# Side-chain swaps in a nanobody against a Uma2 family endonuclease

The target is a Uma2 family endonuclease from Streptomycetaceae.

Target sequence: MTAEPVMEPAKAMDPVDLLIAFEEASDEPIRPQYIEGMVIVPPQPDDEHNDLGAELYFQLRSAGFRLAGFGNGYRYGPKGEETRALLIPDFYVRHRRPSDVDEAYRKAHKGWYPVDMLALAGEVTSSNHEVDSGPKYRAHAAAGVPVHVLIHRKGDKAYAFSDPVSHEGDPRYKTTSEVKLGNPLPLPSPYPALDTSAPLRG

Starting nanobody, numbered sequentially along the chain: QVQLQESGGGLVQPGGSLRLSCAASGFPDEDSVLSWVRQAPGEGREWVSSIVGKTGRTYYADSVKGRFTIARDNVKNTLYLLMDSLKSDDTAVYYCARIDLKTLTTSWGQGTQVTVSS

Predicted structure:
Amino acid sequence: MTAEPVMEPAKAMDPVDLLIAFEEASDEPIRPQYIEGMVIVPPQPDDEHNDLGAELYFQLRSAGFRLAGFGNGYRYGPKGEETRALLIPDFYVRHRRPSDVDEAYRKAHKGWYPVDMLALAGEVTSSNHEVDSGPKYRAHAAAGVPVHVLIHRKGDKAYAFSDPVSHEGDPRYKTTSEVKLGNPLPLPSPYPALDTSAPLRG
Amino acid sequence: QVQLQESGGGLVQPGGSLRLSCAASGFPDEDSVLSWVRQAPGEGREWVSSIVGKTGRTYYADSVKGRFTIARDNVKNTLYLLMDSLKSDDTAVYYCARIDLKTLTTSWGQGTQVTVSS
Repeated sequence: MTAEPVMEPAKAMDPVDLLIAFEEASDEPIRPQYIEGMVIVPPQPDDEHNDLGAELYFQLRSAGFRLAGFGNGYRYGPKGEETRALLIPDFYVRHRRPSDVDEAYRKAHKGWYPVDMLALAGEVTSSNHEVDSGPKYRAHAAAGVPVHVLIHRKGDKAYAFSDPVSHEGDPRYKTTSEVKLGNPLPLPSPYPALDTSAPLRG
Repeated sequence: QVQLQESGGGLVQPGGSLRLSCAASGFPDEDSVLSWVRQAPGEGREWVSSIVGKTGRTYYADSVKGRFTIARDNVKNTLYLLMDSLKSDDTAVYYCARIDLKTLTTSWGQGTQVTVSS
């Protein structure tokens, strides 16, 4: 018997164009994301999610990281190759402001910046959402994003991941810092420790 | 029930043309993206082209832009792929697929063989 090639699930449409088609089918304005074969429409975030994300962004800006930001979408996948993910991190730090090459990439990919701009990707979980702790972790690691911060509200923990490694099919971070929410979260140099107590103080 | 059946494949010389058809029924048009996907021998499946049922907007892989045209006949519920300027690299089994935009499930046809050979 001839062996069939091992086939990944076939994509019936490029994910960049799929999200546009999904937006066009929606009666409401949405910003869908794509990861591991799933289209994600983030639920309307609650006050704690928004407040925590904004607070961590502000701490990074206050520490002198002027390239901290939020709101941009990033394409995970090499240029000219298959799109692996389309994500909008809750907060981030960039290596650089967009160059002319980065803007050309964004135009070619219909609004998505190249993931190699990201130095740090931050996610704050929803109470019942596992996407932030599994699929997004894998996507950040596979893309070589140097630092990934995860605020896992349901687990009452904050994580800082660094030293990304990617062996075929097993992306991960080699270094993990973990604290209970409310305690300072150490980050690798040059970042400050993040104060995770701000939303708890009210 | 979603039903997709391809036809129109065959043997053609390089530079030639071919029209594939996909009889497509059992679903609301407005919630569909209809696509062509191909698989060459020993290769993975490669997305070729899509058309959005609601708007008629079309999309093409870079490898086929300017040579292939996707079209839909709403009266006959038939999806077409018009292939011009065929190259040996276009040799593949061509599948019709439907993405349901509400559920994000994909339904596949059985495929039709296209062979470009000199």

Every structure and outcome here is a computed prediction, and none has been tested in the laboratory.

## The binding loops

Round 1. What happens when the starting binder takes Ser35Ile in CDR1 together with Tyr59His in CDR2?

Result: The predicted effect is negative. One swap replaces a small polar side chain with a branched hydrophobic one, and the other shrinks an aromatic ring. Neither the start nor the variant can be placed reliably on the target, so contacts cannot explain the decline.

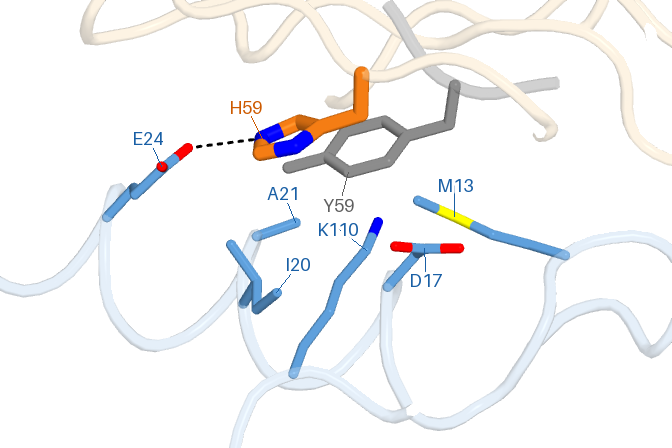
Tyr59His near target Met13, Asp17, Ile20 and Ala21, with the old side chain in gray, the new one in orange and target residues in blue. Each close-up shows one of several predicted models, with close polar atoms joined by dashes; some don't hold up in repeat predictions, and the text doesn't count them.

Round 2. How does the binder respond to Ser32Ile in CDR1?

Result: The swap is expected to reduce affinity. It trades a hydroxyl for hydrophobic bulk, and the binding position is uncertain with either residue. The start remains the best design so far.

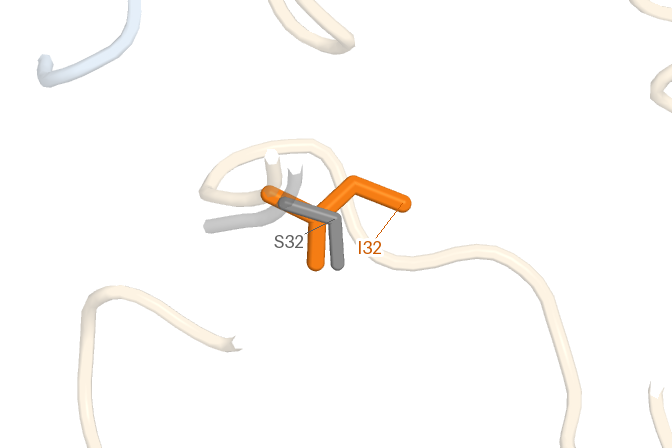
Ser32Ile, with the old binder laid onto the new pose and no target residue near enough to draw.

Round 3. What does Asp31Asn do in the binder's CDR1?

Result: Its predicted effect is negative. Asparagine keeps roughly the shape of aspartate without the charge, but neither design gives a dependable complex in which to interpret that change.

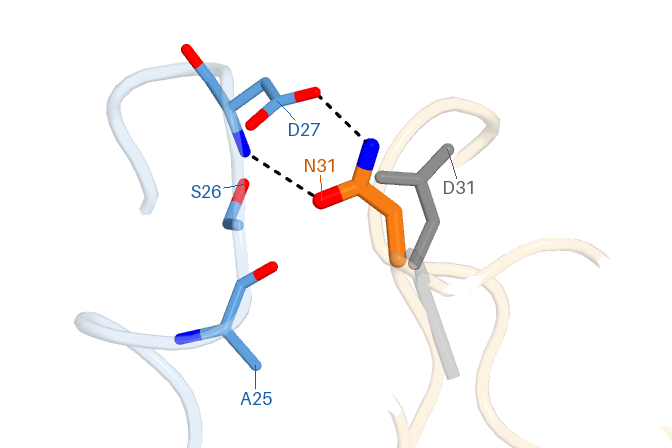
Asp31Asn beside target Ala25, Ser26 and Asp27, with the old binder overlaid on the new pose.

Round 4. What about Glu30Ser, one position earlier in the loop?

Result: This is also expected to reduce affinity. A long acidic side chain becomes short and neutral, while the binder's placement stays unresolved.

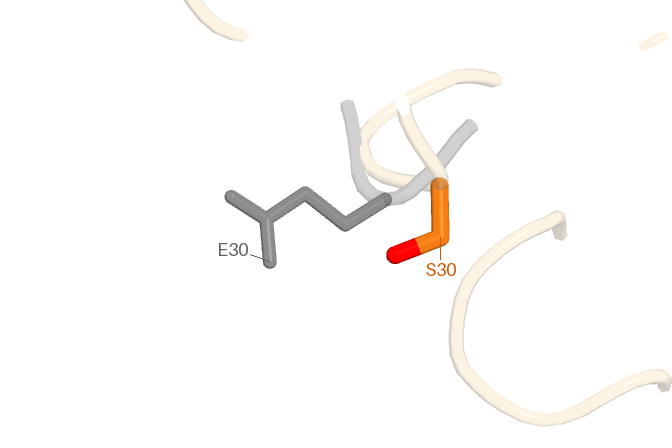
Glu30Ser, with the old binder superimposed on the new pose and no target residue within drawing range.

Round 5. How does Ile99Leu in the binder's CDR3 compare with the start?

Result: The predicted effect is negative. The two residues are equal in size and differ in where they branch. There are no trustworthy contacts to show why that matters.

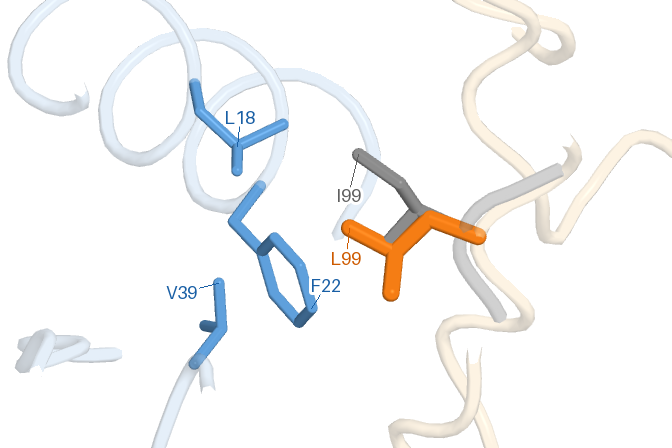
Ile99Leu with target Leu18, Phe22 and Val39, the old binder laid onto the new pose.

Round 6. What follows from pairing the binder swaps Tyr59Arg and Ile99Tyr?

Result: Together they are expected to reduce affinity. CDR2 gains a positive charge and CDR3 an aromatic ring, but the complex remains uncertain and neither swap can be singled out.

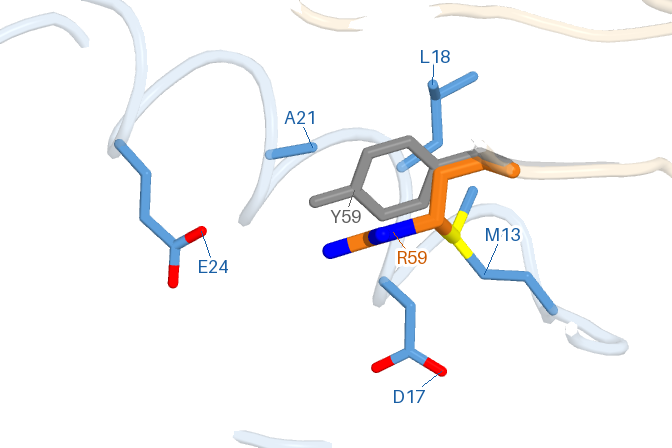
Tyr59Arg near target Met13, Asp17, Ala21 and Glu24, with the old binder overlaid on the new pose.

Round 7. How does the binder fare with Ser50Trp in CDR2?

Result: The predicted effect is negative, so the start is still the best design so far. Tryptophan adds a large aromatic surface without settling where the binder sits, and the cause of the decline is unclear.

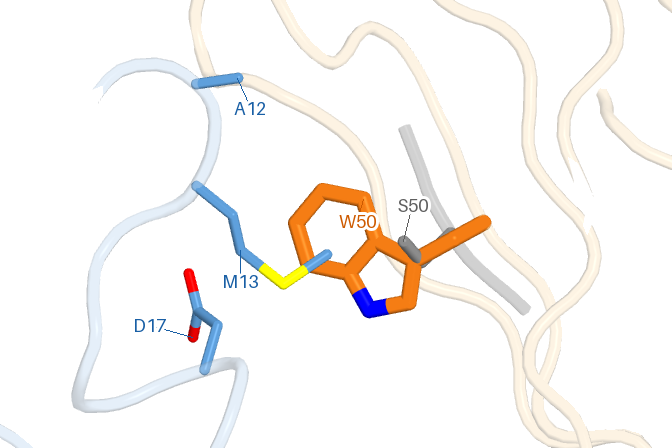
Ser50Trp with target Ala12, Met13 and Asp17.

Round 8. What does Val33Leu do in the binder's CDR1?

Result: The predicted effect is strongly positive, and this becomes the best design so far. The binder now takes a well-defined position, with its Leu33 resting against Ala21 in a target helix. Leucine is one carbon longer than valine and may reach a small hydrophobic surface that valine cannot. This is an inference, since there is no reliable Val33 complex for comparison.

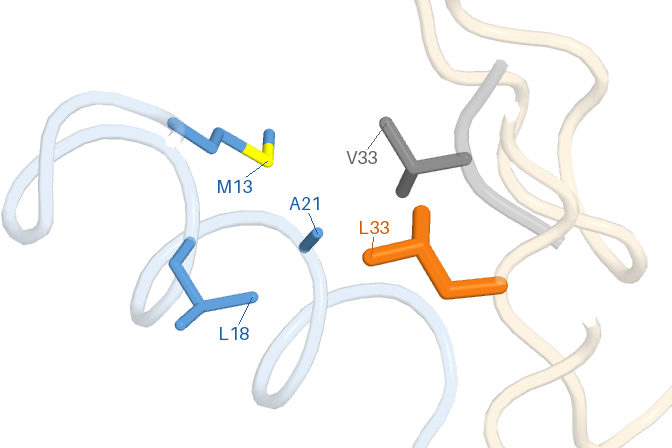
Val33Leu with target Met13, Leu18 and Ala21.

## The target helix and its surroundings

Round 9. With Leu33 carried forward, what do Thr55Arg and Tyr59Phe do in the binder's CDR2?

Result: The predicted effect is neutral, and neither swap is kept. Like Thr55, Arg55 lies against target Glu24, and it adds a hydrogen bond to that residue's backbone. Phe59 retains the tyrosine's contacts with target Met13, Asp17 and Ala21 and also reaches Ile20, suggesting that the hydroxyl is dispensable.

The binder shifts as well. Its Arg45 gains a backbone hydrogen bond with target Ala10, but its Lys54 loses a bond to the backbone of target Ser26, and its Arg57 approaches the similarly charged target Lys110. These gains and losses may cancel.

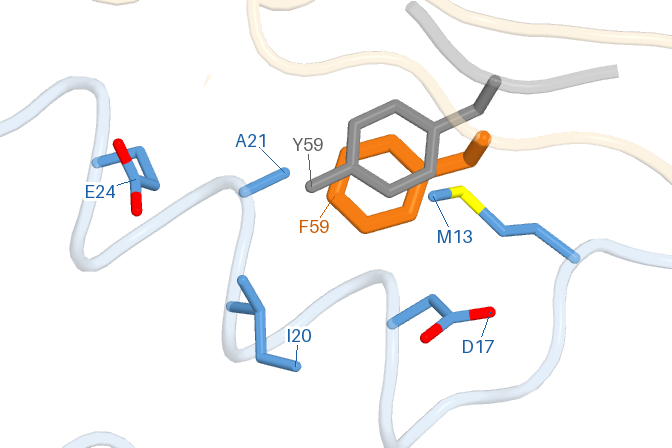
Tyr59Phe with target Met13, Asp17, Ile20, Ala21 and Glu24.

Round 10. How does Thr105Lys in CDR3 affect the binder?

Result: Expected affinity is about the same, and Thr105 stays. Neither side chain holds a lasting contact with the target, which may leave the new charge with little to do. Elsewhere, binder Arg45 comes to lie against target Pro9, without evident benefit.

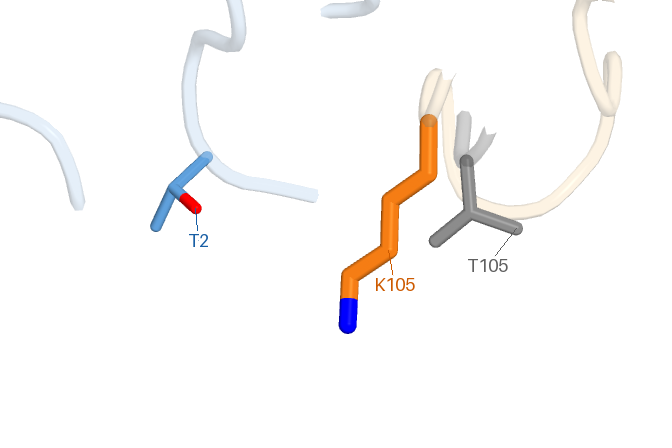
Thr105Lys with target Thr2.

Round 11. What does Asp31Asn do now that the binder carries Leu33?

Result: It is expected to enhance affinity greatly, and it joins Leu33 in the best design so far. Binder Asp31 sits near target Asp27, in the loop after the helix, bringing two negative charges together. Asn31 instead nestles against Asp27, hydrogen-bonds to its side chain and backbone, and makes a backbone-to-backbone bond with target Ala25.

The pose moves too. Binder Leu101 reaches target Ser26, and binder Glu30 comes near the like charge of Asp27. Binder Lys54 loses its salt bridge to Asp27, and binder Thr55 leaves target Glu24. Relief of repulsion at position 31 and the new seating plausibly outweigh these costs. The contrast with round 3 suggests that the benefit depends on Leu33 positioning the loop.

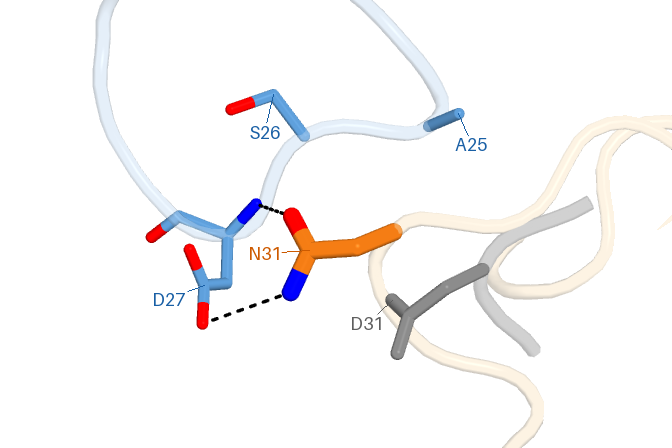
Asp31Asn with target Ala25, Ser26 and Asp27.

Round 12. What comes of adding Glu30Ser in CDR1 and Leu101Val in CDR3 to this binder?

Result: The predicted effect is positive, and both swaps are carried forward. Ser30 only grazes target Ala25 and Asp27, but it removes the negative charge that Glu30 holds near Asp27. The smaller Val101 covers the same target residues as leucine: Phe22, Ala25 and Ser26. Meanwhile, target Lys11 gains a backbone hydrogen bond with binder Arg45 and loses a salt bridge with binder Glu43. Reduced repulsion is a reasonable explanation, although the two swaps' contributions cannot be separated.

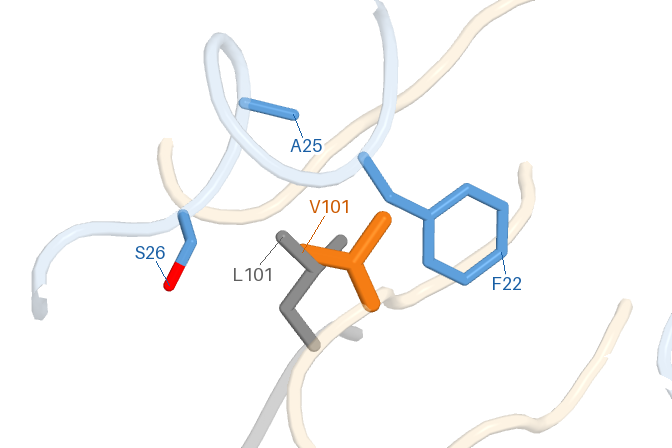
Leu101Val with target Phe22, Ala25 and Ser26.

Round 13. The best design so far carries Ser30, Asn31, Leu33 and Val101. How does it respond to Asn31Arg?

Result: The predicted effect is neutral, so Asn31 stays. Arginine gives up the asparagine's contacts with target Asp27 and, despite its positive charge, forms no salt bridge there. It keeps the backbone hydrogen bond with target Ala25, which may matter more in this design than the bonds to Asp27.

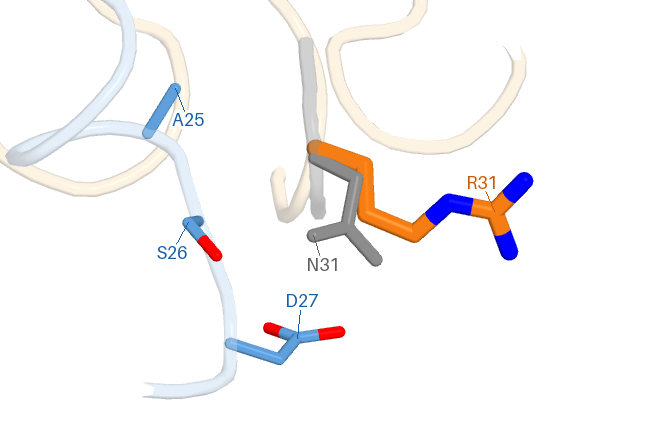
Asn31Arg with target Ala25, Ser26 and Asp27.

## The target's N-terminal stretch and the helix end

Round 14. What does Thr106Val do in the binder's CDR3?

Result: Affinity is expected to stay about level, and the swap is not kept. Threonine brushes target Val6, while valine, with a methyl in place of the hydroxyl, makes fuller contact. The hydrophobic match is sensible, but it appears to count for little here.

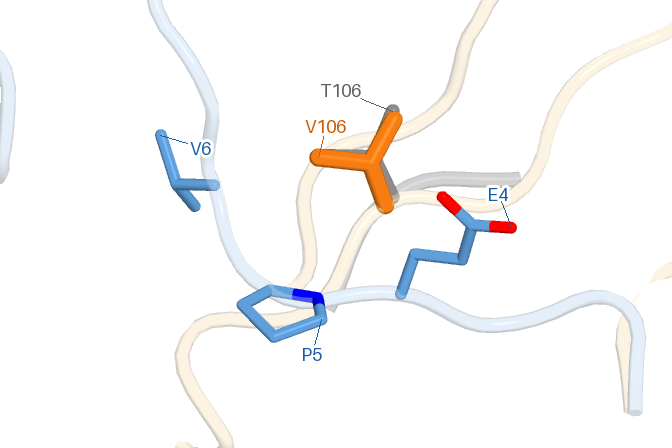
Thr106Val with target Glu4, Pro5 and Val6.

Round 15. What happens when Asn31Asp returns aspartate to the binder's CDR1?

Result: The predicted effect is neutral, and Asn31 is retained. Asp31 loses the hydrogen bond to the side chain of target Asp27 and puts a like charge beside it. However, it still lies against Asp27 and bonds to the target backbone at Ala25 and Asp27. Binder Leu104 also gains a backbone hydrogen bond with target Val6, and binder Thr105 meets target Glu4.

Reversing round 11 therefore does not undo its gain. With Glu30 gone, one acidic residue in this spot may be tolerable, or the added CDR3 contacts may compensate.

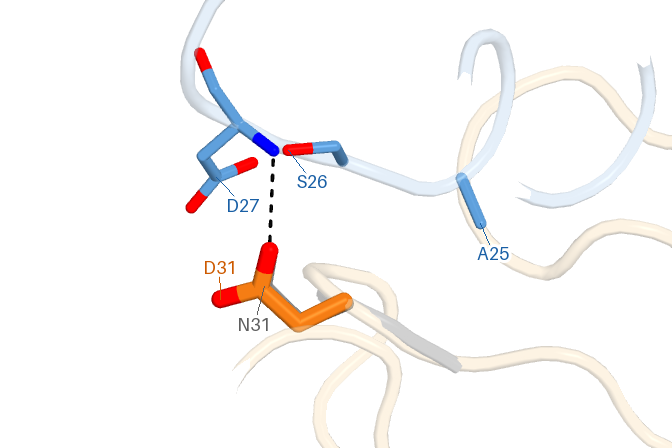
Asn31Asp with target Ala25, Ser26 and Asp27.

Round 16. How does the binder fare with Arg57Tyr in CDR2 plus Ile99Val in CDR3?

Result: Predicted affinity is essentially unchanged, and neither swap is adopted. Tyr57 only skims target Glu24, giving up arginine's salt bridge to it but also removing a positive charge near target Lys110. The shorter Val99 keeps contact with target Phe22 and loses Val6, and binder Arg45 loses its backbone bond with target Lys11. Less repulsion might offset these losses, though the paired swaps leave that open.

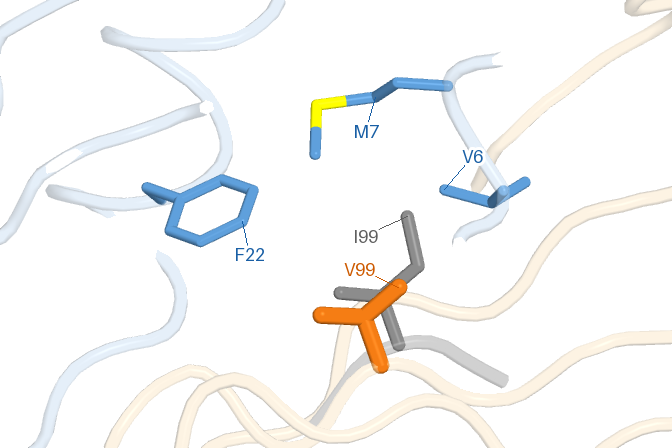
Ile99Val with target Val6, Met7 and Phe22.

Round 17. What follows from Thr106Asp in the binder's CDR3?

Result: The predicted effect is neutral, and Thr106 stays. A glancing contact with target Val6 gives way to an equally light one with Pro5. Target Lys11 regains its salt bridge with binder Glu43 and loses its backbone bond with binder Arg45. Polar, hydrophobic and acidic residues all fare alike at position 106, suggesting that it is peripheral.

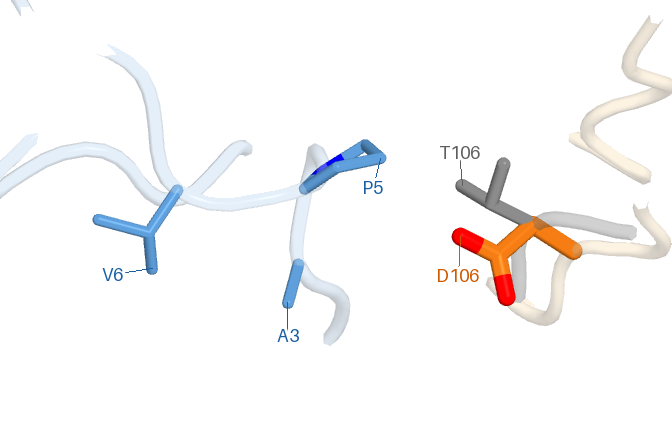
Thr106Asp with target Ala3, Pro5 and Val6.

Round 18. What does Val52Tyr do in the binder's CDR2?

Result: It is expected to reduce affinity sharply, and Val52 is kept. Valine fits against Ala21, Glu24 and Ala25 on the target helix, whereas with tyrosine the binder can no longer be placed reliably. The two small alanines probably let the helix approach so closely that a large ring has no room.

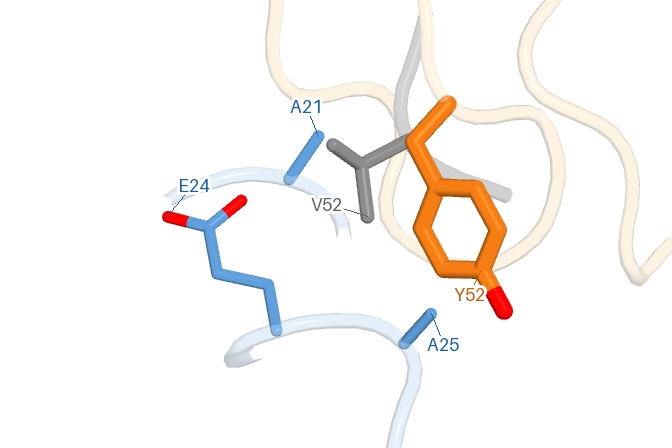
Val52Tyr with target Ala21, Glu24 and Ala25.

## The whole interface

The best design overall comes from round 12 and carries Glu30Ser, Asp31Asn, Val33Leu and Leu101Val. Together these swaps are expected to enhance affinity greatly over the start, and the interface is modelled with confidence.

Final sequence: QVQLQESGGGLVQPGGSLRLSCAASGFPDSNSLLSWVRQAPGEGREWVSSIVGKTGRTYYADSVKGRFTIARDNVKNTLYLLMDSLKSDDTAVYYCARIDVKTLTTSWGQGTQVTVSS

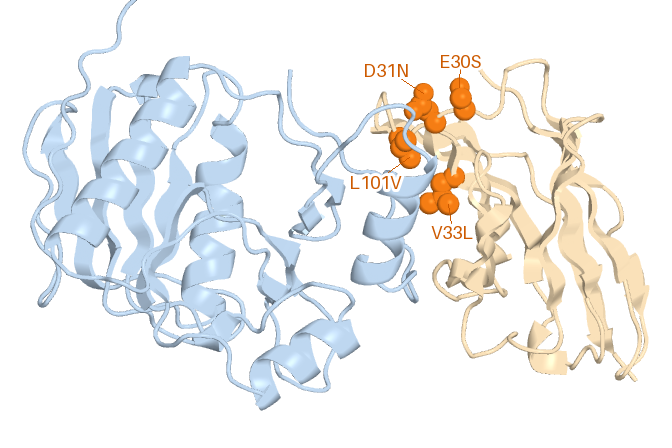
The whole final complex, with the target in pale blue, the binder in pale orange and side chains that differ from the start as orange spheres.

The predictions favor a binder that covers the target helix around Ala21, Phe22 and Ala25 with aliphatic side chains of suitable size. Binder Leu33 meets target Ala21 and Phe22 and is strongly preferred to valine, while position 52 favors compact valine over tyrosine. Binder Ile99, Val101 and Leu104 gather around target Phe22, with Leu104 also touching target Val6 and Val41. An aromatic ring at binder position 59 covers target Met13, Asp17 and Ala21.

Polar contacts flank this patch. In the binder's framework, Arg45 and Trp47 pair backbone to backbone with the target's Ala10 and Lys11 stretch, although no swap tests these residues. In CDR2, Lys54 bonds to the backbone of target Ser26, and Arg57 makes an apparently replaceable salt bridge with target Glu24. Near target Asp27, the predictions favor neutral, polar Ser30 and Asn31 on the binder. With the rest in place, position 31 also accepts arginine or aspartate, each preserving the backbone bond to target Ala25.

The swaps tried at binder positions 105 and 106 make little predicted difference. What the predictions argue against is shortening Leu33 to valine, placing a bulky ring at position 52, and leaving acidic residues at both 30 and 31 opposite target Asp27.